Student: The target is a defensin-like protein from Mesangiospermae: MGRSIRLFATFFLIAMLFLSTEMGPMTSAEARTCESQSHRFHGTCVRESNCASVCQTEGFIGGNCRAFRRRCFCTRNC

The starting nanobody, numbered sequentially along its chain, is: EVQLVESGGGVVQPGGSLRLSCVASRITVGSNNMAWYRQTPGNQRDWLATILNDGSLYYADSVKGRFTVSRDNAKNTVYLQMNSLRPEDTALYYCRDNTHGYWGQGTLVTVSS

The predicted pose of the binder on its target:
């Protein structure tokens, strides 16, 4: 009885420490994504890979087509 | 394995012309976005020109009017025509499949008097 309770309590404390380390640092690993309209892309933005390719020439990491007016917007971490 | 093989590099005098070729295997150049870059020692690769799968063309300001990117889909080949070459164009030139991120091995261009 007492050994089993201590083993469960020890395991539970270890599990809580493990969960804390996985959830632990509030250091944001979230890359904030900033967008701006491509200056180089011309024409209608249909394939997002085409937008992304042009955005990379502007120093961005990627790009997406926006449904409104089918414009190419470039993305970067900020 | 996807391979991009650049050729056509060499030594040329200032004001000269050179045409680079990039032969692709295991991808279709006409279905992908293809680009040319160059690199000097100690520097990052500089973007030069892009041809999108739809044929749209894009150039860096430093080469606009001097360099022309094109492709021949029957030969699965991308070209870079370089005119009015300058000593500062001396670099290792790379072909890239921008759709998937594949790089060639590069071809050396030296512009020297």
């Amino acid at each position: 009885m007492g050994r089993s309770i201590r083993l469960f309590a020890t395991f539970f404390l270890i599990a809580m420490l493990f969960l804390s380390t996985e959830m632990g640092p509030m250091t944001s690993a979230e890359a904030r994504t900033c967008e701006s309209q491509s200056h180089r892309f011309h024409g209608t933005c249909v394939r997002e890979s085409n937008c992304a390719s042009v955005c990379q020439t502007e120093g961005f990491i990627g790009g997406n087509c926006r449904a409104f007016r089918r414009r190419c917007f470039c993305t970067r971490n900020c | 394995e996807v391979q991009l093989v650049e050729s056509g590099g060499g030594v040329v005098q200032p004001g000269g012309s050179l045409r680079l070729s990039c032969v692709a295997s295991r991808i279709t150049v006409g279905s992908n976005n293809m680009a040319w870059y160059r690199q000097t020692p100690g520097n990052q690769r500089d973007w030069l020109a892009t041809i999108l799968n739809d044929g749209s063309l894009y150039y860096a300001d430093s080469v606009k009017g001097r360099f022309t990117v094109s492709r021949d889909n029957a030969k699965n080949t991308v070209y870079l025509q370089m005119n009015s070459l300058r000593p500062e164009d001396t670099a290792l030139y790379y072909c890239r499949d921008n759709t998937h991120g594949y790089w060639g091995q590069g071809t050396l261009v030296t512009v020297s008097s």

Tutor: All structures and binding effects here are computed predictions, not experimental measurements.

Student: What does Asn33Trp + Tyr58Arg do?

Tutor: It is predicted to be very harmful. Asn33 in CDR1 hydrogen-bonds to the target's Asn50, Ser53 and Ser49 backbone. Tyr58 in CDR2 lies against the target's Arg40, Phe41, His42 and Val54, and bonds to the His42 backbone. The mutant has no reliable binding pose, perhaps because tryptophan crowds a polar site and arginine brings positive charge near the target's Arg40.

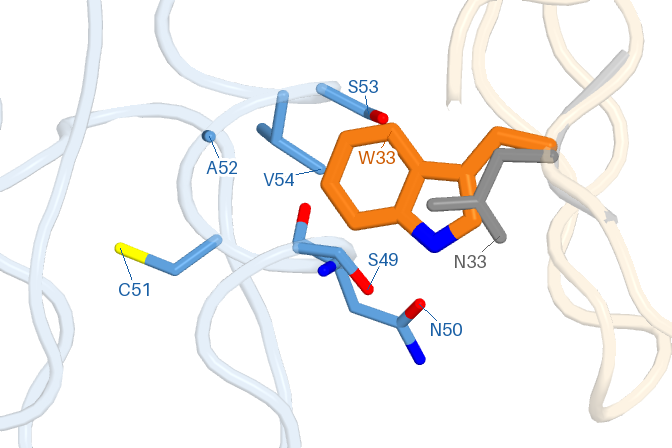
Asn33Trp overlaid on the earlier pose near target Ser49, Asn50 and Ser53, with the old side chain gray, the new orange and the target blue. Dashes in these pictures mark polar contacts in a single prediction; the text counts only contacts that most of the models share.

Student: And Asn33Gln + Thr50Tyr?

Tutor: This pair is also predicted to be very harmful, and its placement is uncertain. Glutamine keeps the amide but may be too long for Asn33's hydrogen bonds. Thr50 in CDR2 only grazes the target's Thr57, and a tyrosine ring might not fit there.

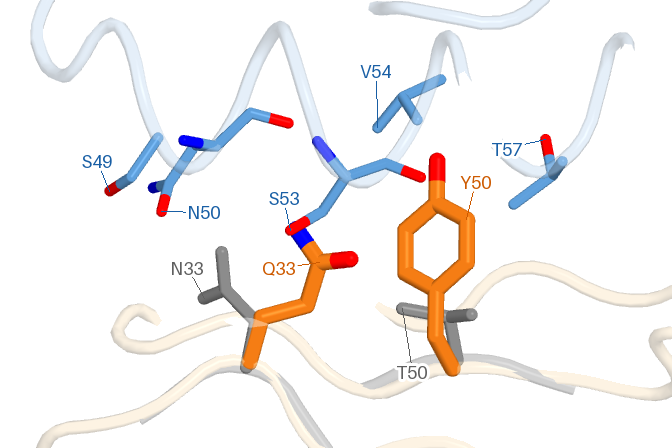
Asn33Gln + Thr50Tyr overlaid on the earlier pose near target Asn50, Ser53 and Thr57.

Student: What about Asn53Asp + Tyr58Phe?

Tutor: The prediction is plainly harmful, with no dependable pose. Asn53 in CDR2 rests on the target's Arg47 and hydrogen-bonds to its Asn50. Phenylalanine lacks the hydroxyl for Tyr58's hydrogen bond, a plausible cost, though either mutation could be responsible.

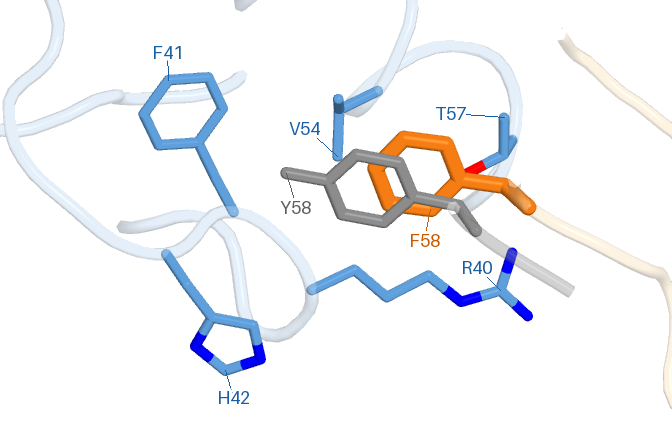
Tyr58Phe near target Arg40, Phe41, His42 and Val54.

Student: How does Ser56Glu + Tyr58Arg fare?

Tutor: It is predicted to be strongly harmful. Ser56 in CDR2 merely brushes the target's His42, so losing the Tyr58 ring seems the likelier problem, but the mutant cannot be placed with confidence.

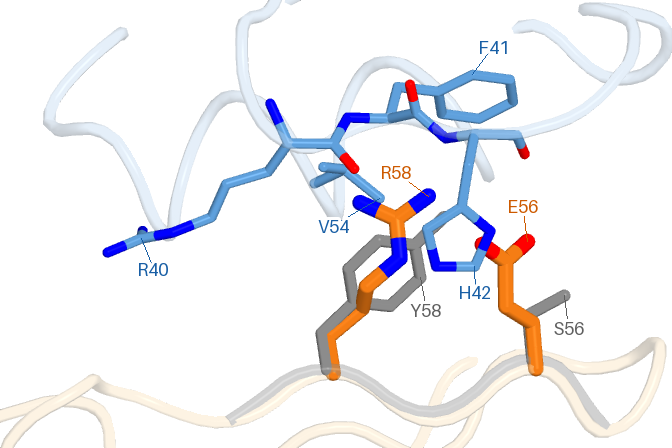
Ser56Glu + Tyr58Arg overlaid on the earlier pose near target Arg40, Phe41 and His42.

Student: What happens with Leu52Phe + Asp54Gly?

Tutor: That is predicted to be very harmful. In CDR2, Leu52 sits against the target's Asn50 and Val54, while Asp54 skims that same Asn50. No convincing pose emerges. A rigid ring may fit less well than leucine, and glycine may loosen the loop.

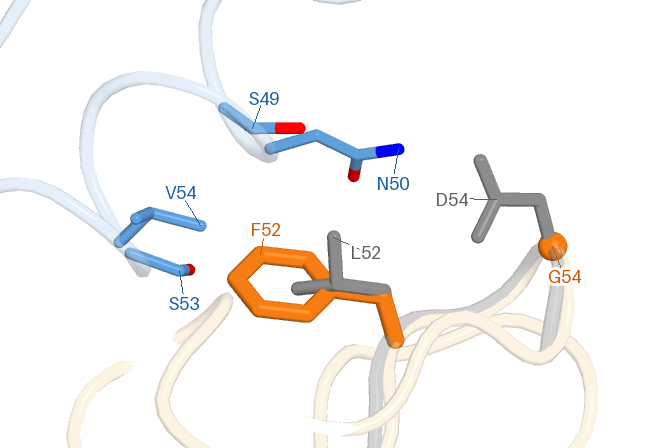
Leu52Phe + Asp54Gly overlaid on the earlier pose near target Asn50 and Val54.

Student: And Leu52Arg + Tyr58Trp?

Tutor: Again the prediction is very harmful, leaving the pose unresolved. Both original side chains cover the target's Val54. That nonpolar surface probably suits a charged arginine poorly, and tryptophan cannot reproduce tyrosine's shape or hydroxyl.

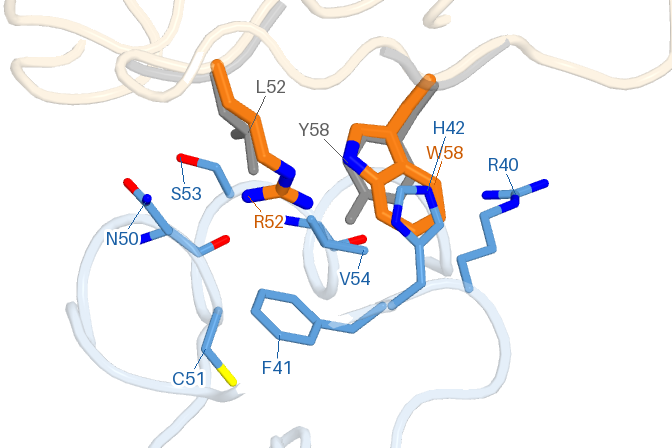
Leu52Arg + Tyr58Trp overlaid on the earlier pose near target Phe41, His42, Asn50 and Val54.

Student: What about Asn32Ser + Asn98Ser?

Tutor: This is predicted to be very helpful, and it becomes the working design. Position 32 in CDR1 has no lasting target contact before or after. Position 98 in CDR3 lightly touches the target's Ser53 and Gln56 with either residue. The contacts don't explain the gain, though a smaller side chain might sit more easily against that helix.

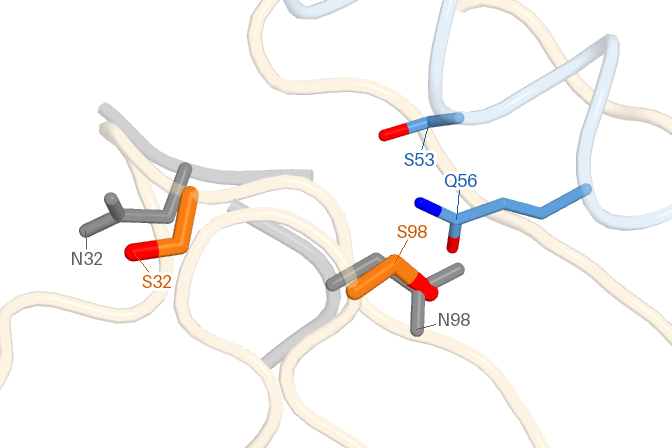
Asn32Ser + Asn98Ser, with target Ser53 and Gln56.

Student: From that design, what does Tyr58Phe + Ser98Asn do?

Tutor: It is predicted to be very harmful, and no reliable pose remains. In the working design Tyr58 lies against the target's Arg40, Phe41 and Val54. The mutant drops that tyrosine's hydroxyl and reverses one of the serine mutations, so their effects can't be separated.

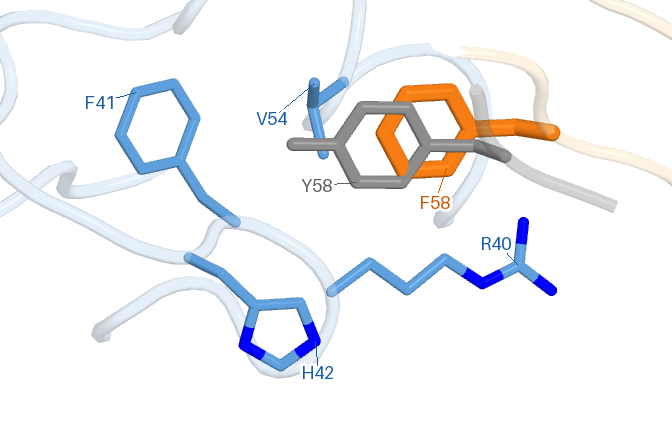
Tyr58Phe near target Arg40, Phe41, His42 and Val54.

Student: And Ser98Asn + His100Arg?

Tutor: A strongly harmful effect is predicted. Asn98 still grazes the target's Ser53 and Gln56, and neither residue at CDR3 position 100 makes a steady contact, so the interface offers no clear reason.

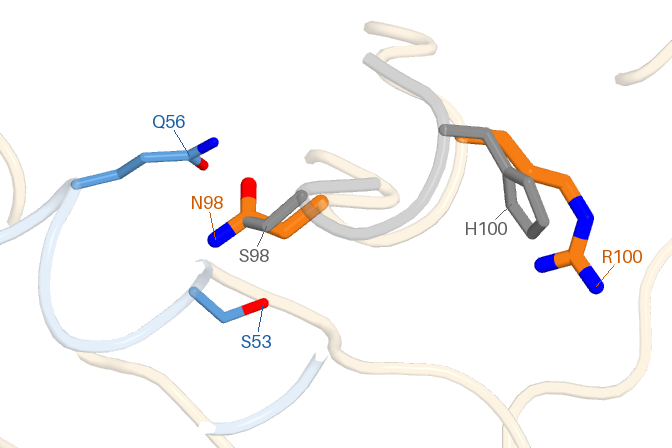
Ser98Asn + His100Arg, with target Ser53 and Gln56.

Student: How about Asn53Ser + Arg96Gly?

Tutor: It is predicted to be very harmful, with an uncertain pose. Serine may be too short for Asn53's hydrogen bond to the target's Asn50. Arg96 only brushes the target's Gln56, but glycine could destabilize the base of CDR3.

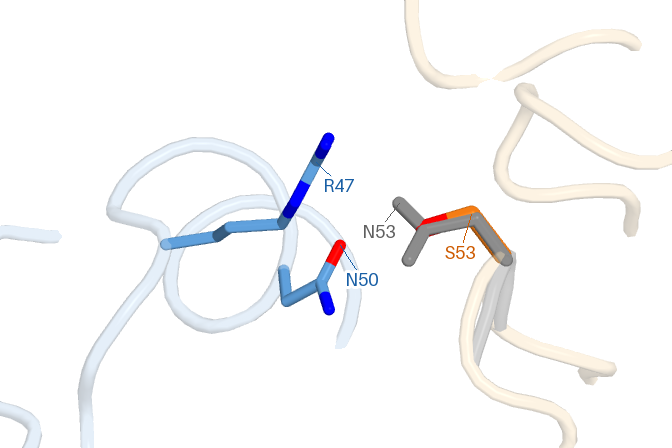
Asn53Ser overlaid on the earlier pose near target Arg47 and Asn50.

Student: What comes of Leu57Thr + Ser98Asn?

Tutor: This too is predicted to be very harmful. In CDR2, Thr57 gains a faint contact with the target's His42 that leucine lacks. Asn98 stays near the target's Ser53 but loses touch with its Gln56. These shifts seem too small to explain the drop.

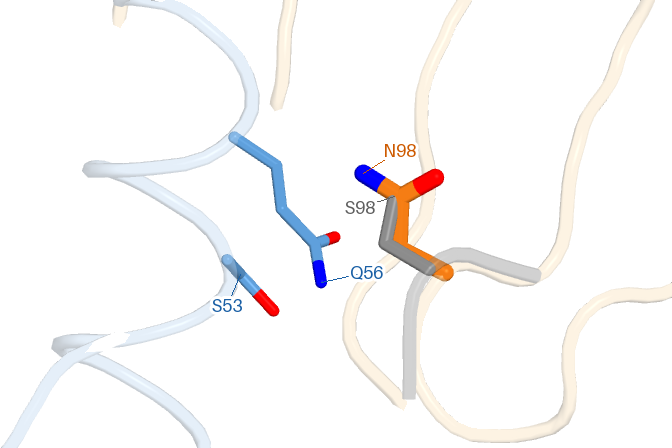
Ser98Asn near target Ser53 and Gln56.

Student: And Asn53Ser + Ser98Asn?

Tutor: The prediction is very harmful. The binder's position 53 trades its hydrogen bond to the target's Asn50 for a glancing contact, while position 98 keeps its light contacts. Every mutant restoring Asn98 fares badly, which suggests that Ser98 matters, although each carries a second mutation.

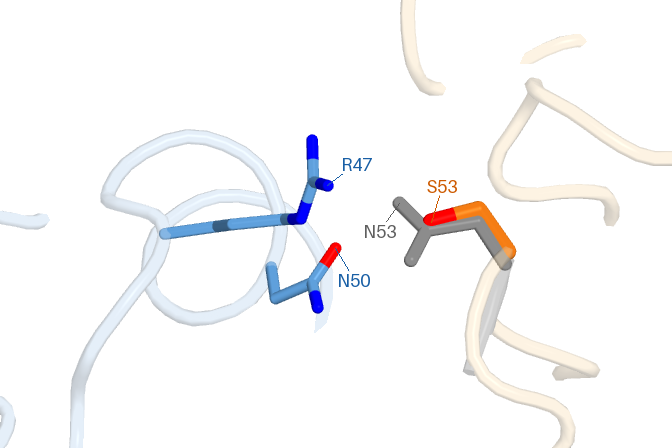
Asn53Ser near target Arg47 and Asn50.

Student: What does Asp54Glu + Thr99Arg do?

Tutor: It is predicted to be plainly harmful. Glu54 skims the target's Asn50 as aspartate does. Thr99 in CDR3 grazes the target's Ser53, and arginine also reaches its Ser49. The binder's Arg96 even gains a hydrogen bond to the target's Gln56. Added contacts don't account for the loss; perhaps the longer, charged side chains are costly to hold in place.

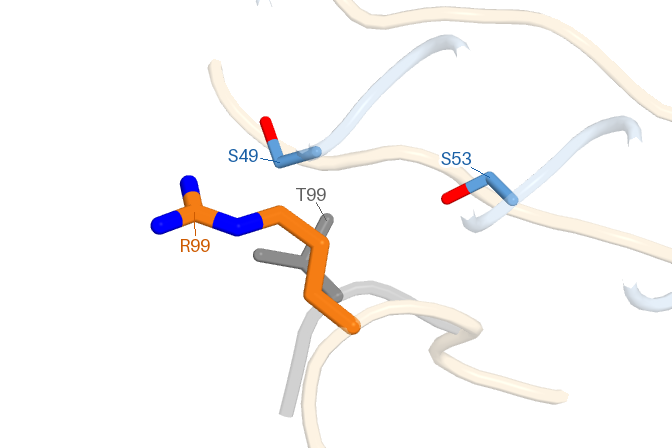
Thr99Arg near target Ser49 and Ser53.

Student: What about Asn33Tyr + Leu52Ser?

Tutor: That is predicted to be very harmful, with no trustworthy pose. Tyrosine probably cannot recreate Asn33's compact hydrogen-bond network, and serine offers little to replace Leu52's packing on the target's Asn50 and Val54.

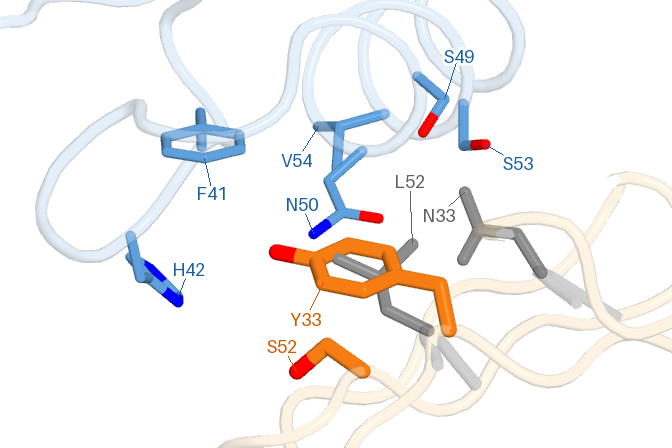
Asn33Tyr + Leu52Ser near target Ser49, Asn50, Ser53 and Val54.

Student: And Arg96Ser + Ser98Leu?

Tutor: It is predicted to be strongly harmful, and the placement is again unclear. Both original residues lightly touch the target's Gln56. Leucine may be too bulky and nonpolar there, or Arg96 may help shape CDR3.

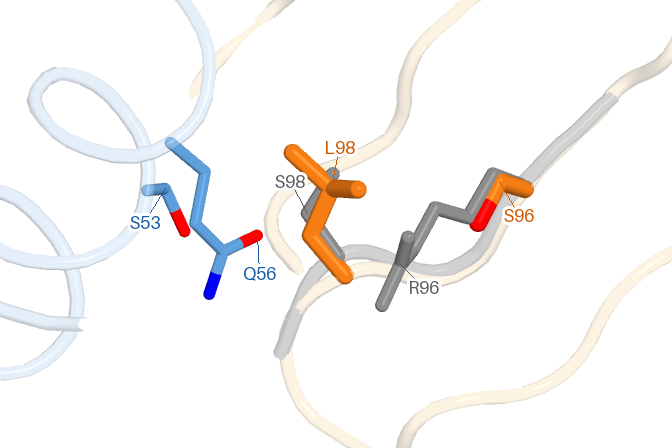
Arg96Ser + Ser98Leu overlaid on the earlier pose near target Ser53 and Gln56.

Student: How does Asn53Asp + Ser98Thr fare?

Tutor: It is predicted to be harmless, about level with the working design, which stays unchanged. Asp53 keeps the hydrogen bond to the target's Asn50 and adds a salt bridge with its Arg47. Thr98 hydrogen-bonds to the target's Ser53. The new bonds bring no net gain, possibly because polar groups must shed water to form them. Aspartate's tolerance here hints that Tyr58Phe is the trouble in their earlier pairing.

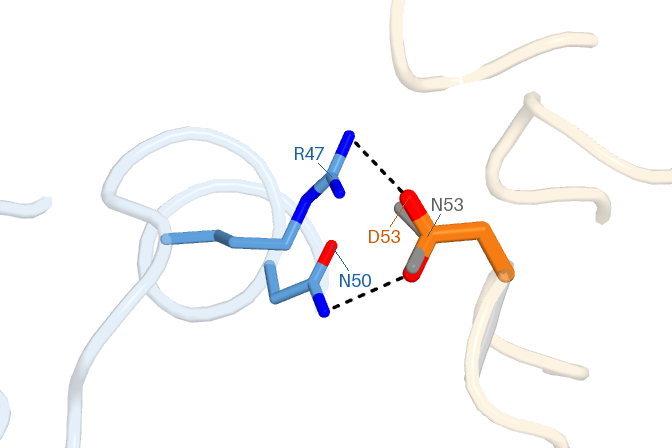
Asn53Asp near target Arg47 and Asn50.

Student: What about Gly30Ser + Thr99Val?

Tutor: This pair is predicted to be plainly helpful and becomes the working design. Position 30 in CDR1 makes no steady contact either way. Where Thr99 grazes the target's Ser53, the similarly sized but nonpolar valine packs against its Ser49. The binder's Ser98 now hydrogen-bonds to the target's Ser53 and, through backbone, to its Gln56. CDR3 appears better seated, though neither mutation can be credited alone.

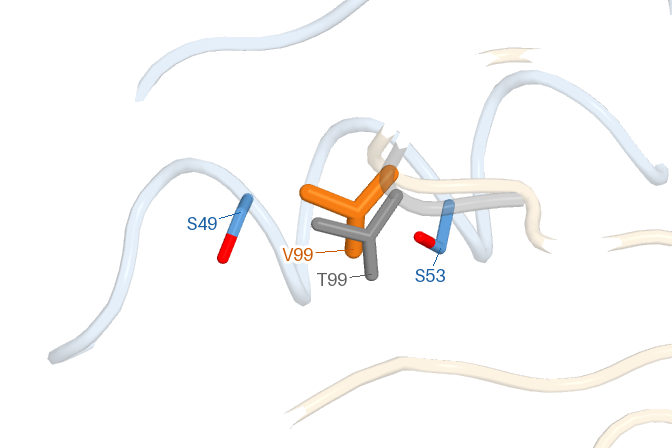
Thr99Val near target Ser49 and Ser53.

Student: And Leu57Asn + Tyr58Ile on that design?

Tutor: It is predicted to be very harmful. Asn57 loses leucine's slight contact with the target's His42. Tyr58 covers the target's Arg40, Phe41, His42 and Val54 and bonds to both the backbone and side chain of His42, whereas isoleucine keeps only Val54. Elsewhere, Leu52 loses its packing on the target's Asn50, Asn53 on its Arg47, and Ser98 its bond to the target's Ser53. That spread suggests the tyrosine helps position the whole binder.

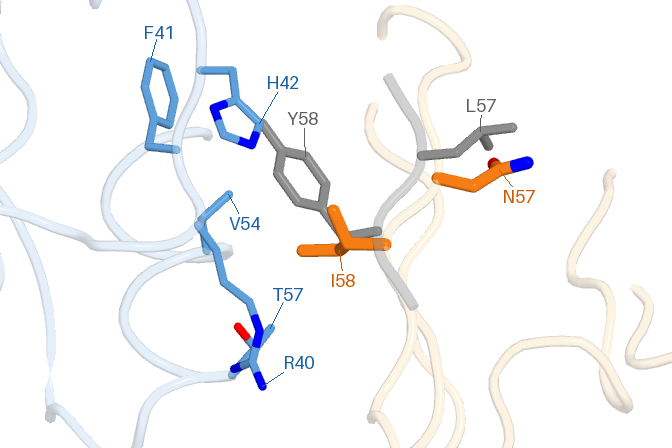
Leu57Asn + Tyr58Ile near target Arg40, Phe41, His42 and Val54.

Student: Which design is best overall?

Tutor: The one carrying Gly30Ser + Asn32Ser + Asn98Ser + Thr99Val. It is predicted to be much better than the start, with moderate confidence in its interface: EVQLVESGGGVVQPGGSLRLSCVASRITVSSSNMAWYRQTPGNQRDWLATILNDGSLYYADSVKGRFTVSRDNAKNTVYLQMNSLRPEDTALYYCRDSVHGYWGQGTLVTVSS

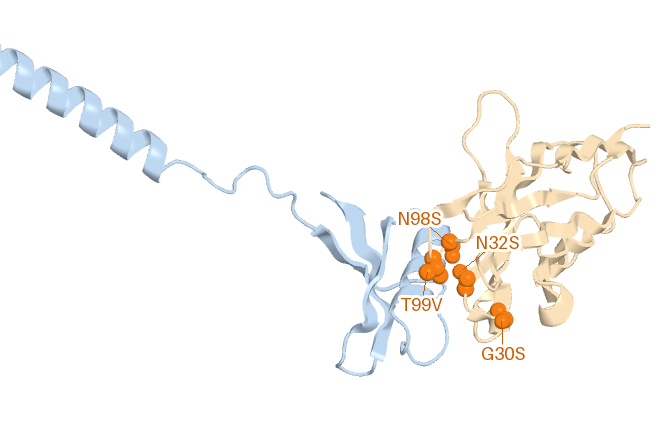
The final complex, with the target pale blue, the binder pale orange and side chains differing from the start as orange spheres.

Student: So what does this target want from a binder?

Tutor: Against the target's helix, the predictions favor compact side chains: Asn33 for hydrogen bonds to Ser49, Asn50 and Ser53, and Leu52 for packing on Asn50 and Val54. In CDR3 they favor a small hydroxyl residue at 98, facing the target's Ser53 and Gln56, and valine at 99 against its Ser49.

Against the target's loops, they favor Tyr58, with its ring on Arg40 and Phe41 and its hydroxyl bonding to His42. Binder position 53 suits asparagine, or apparently aspartate, reaching the target's Arg47 and Asn50. Framework Trp47 rests on the target's Arg40 and Thr57, though no mutant tests it.

Since every mutant is a pair, these preferences are inferences. The predictions argue against enlarging 33, replacing Leu52 or Tyr58, shortening 53 to serine, or putting asparagine or leucine at 98.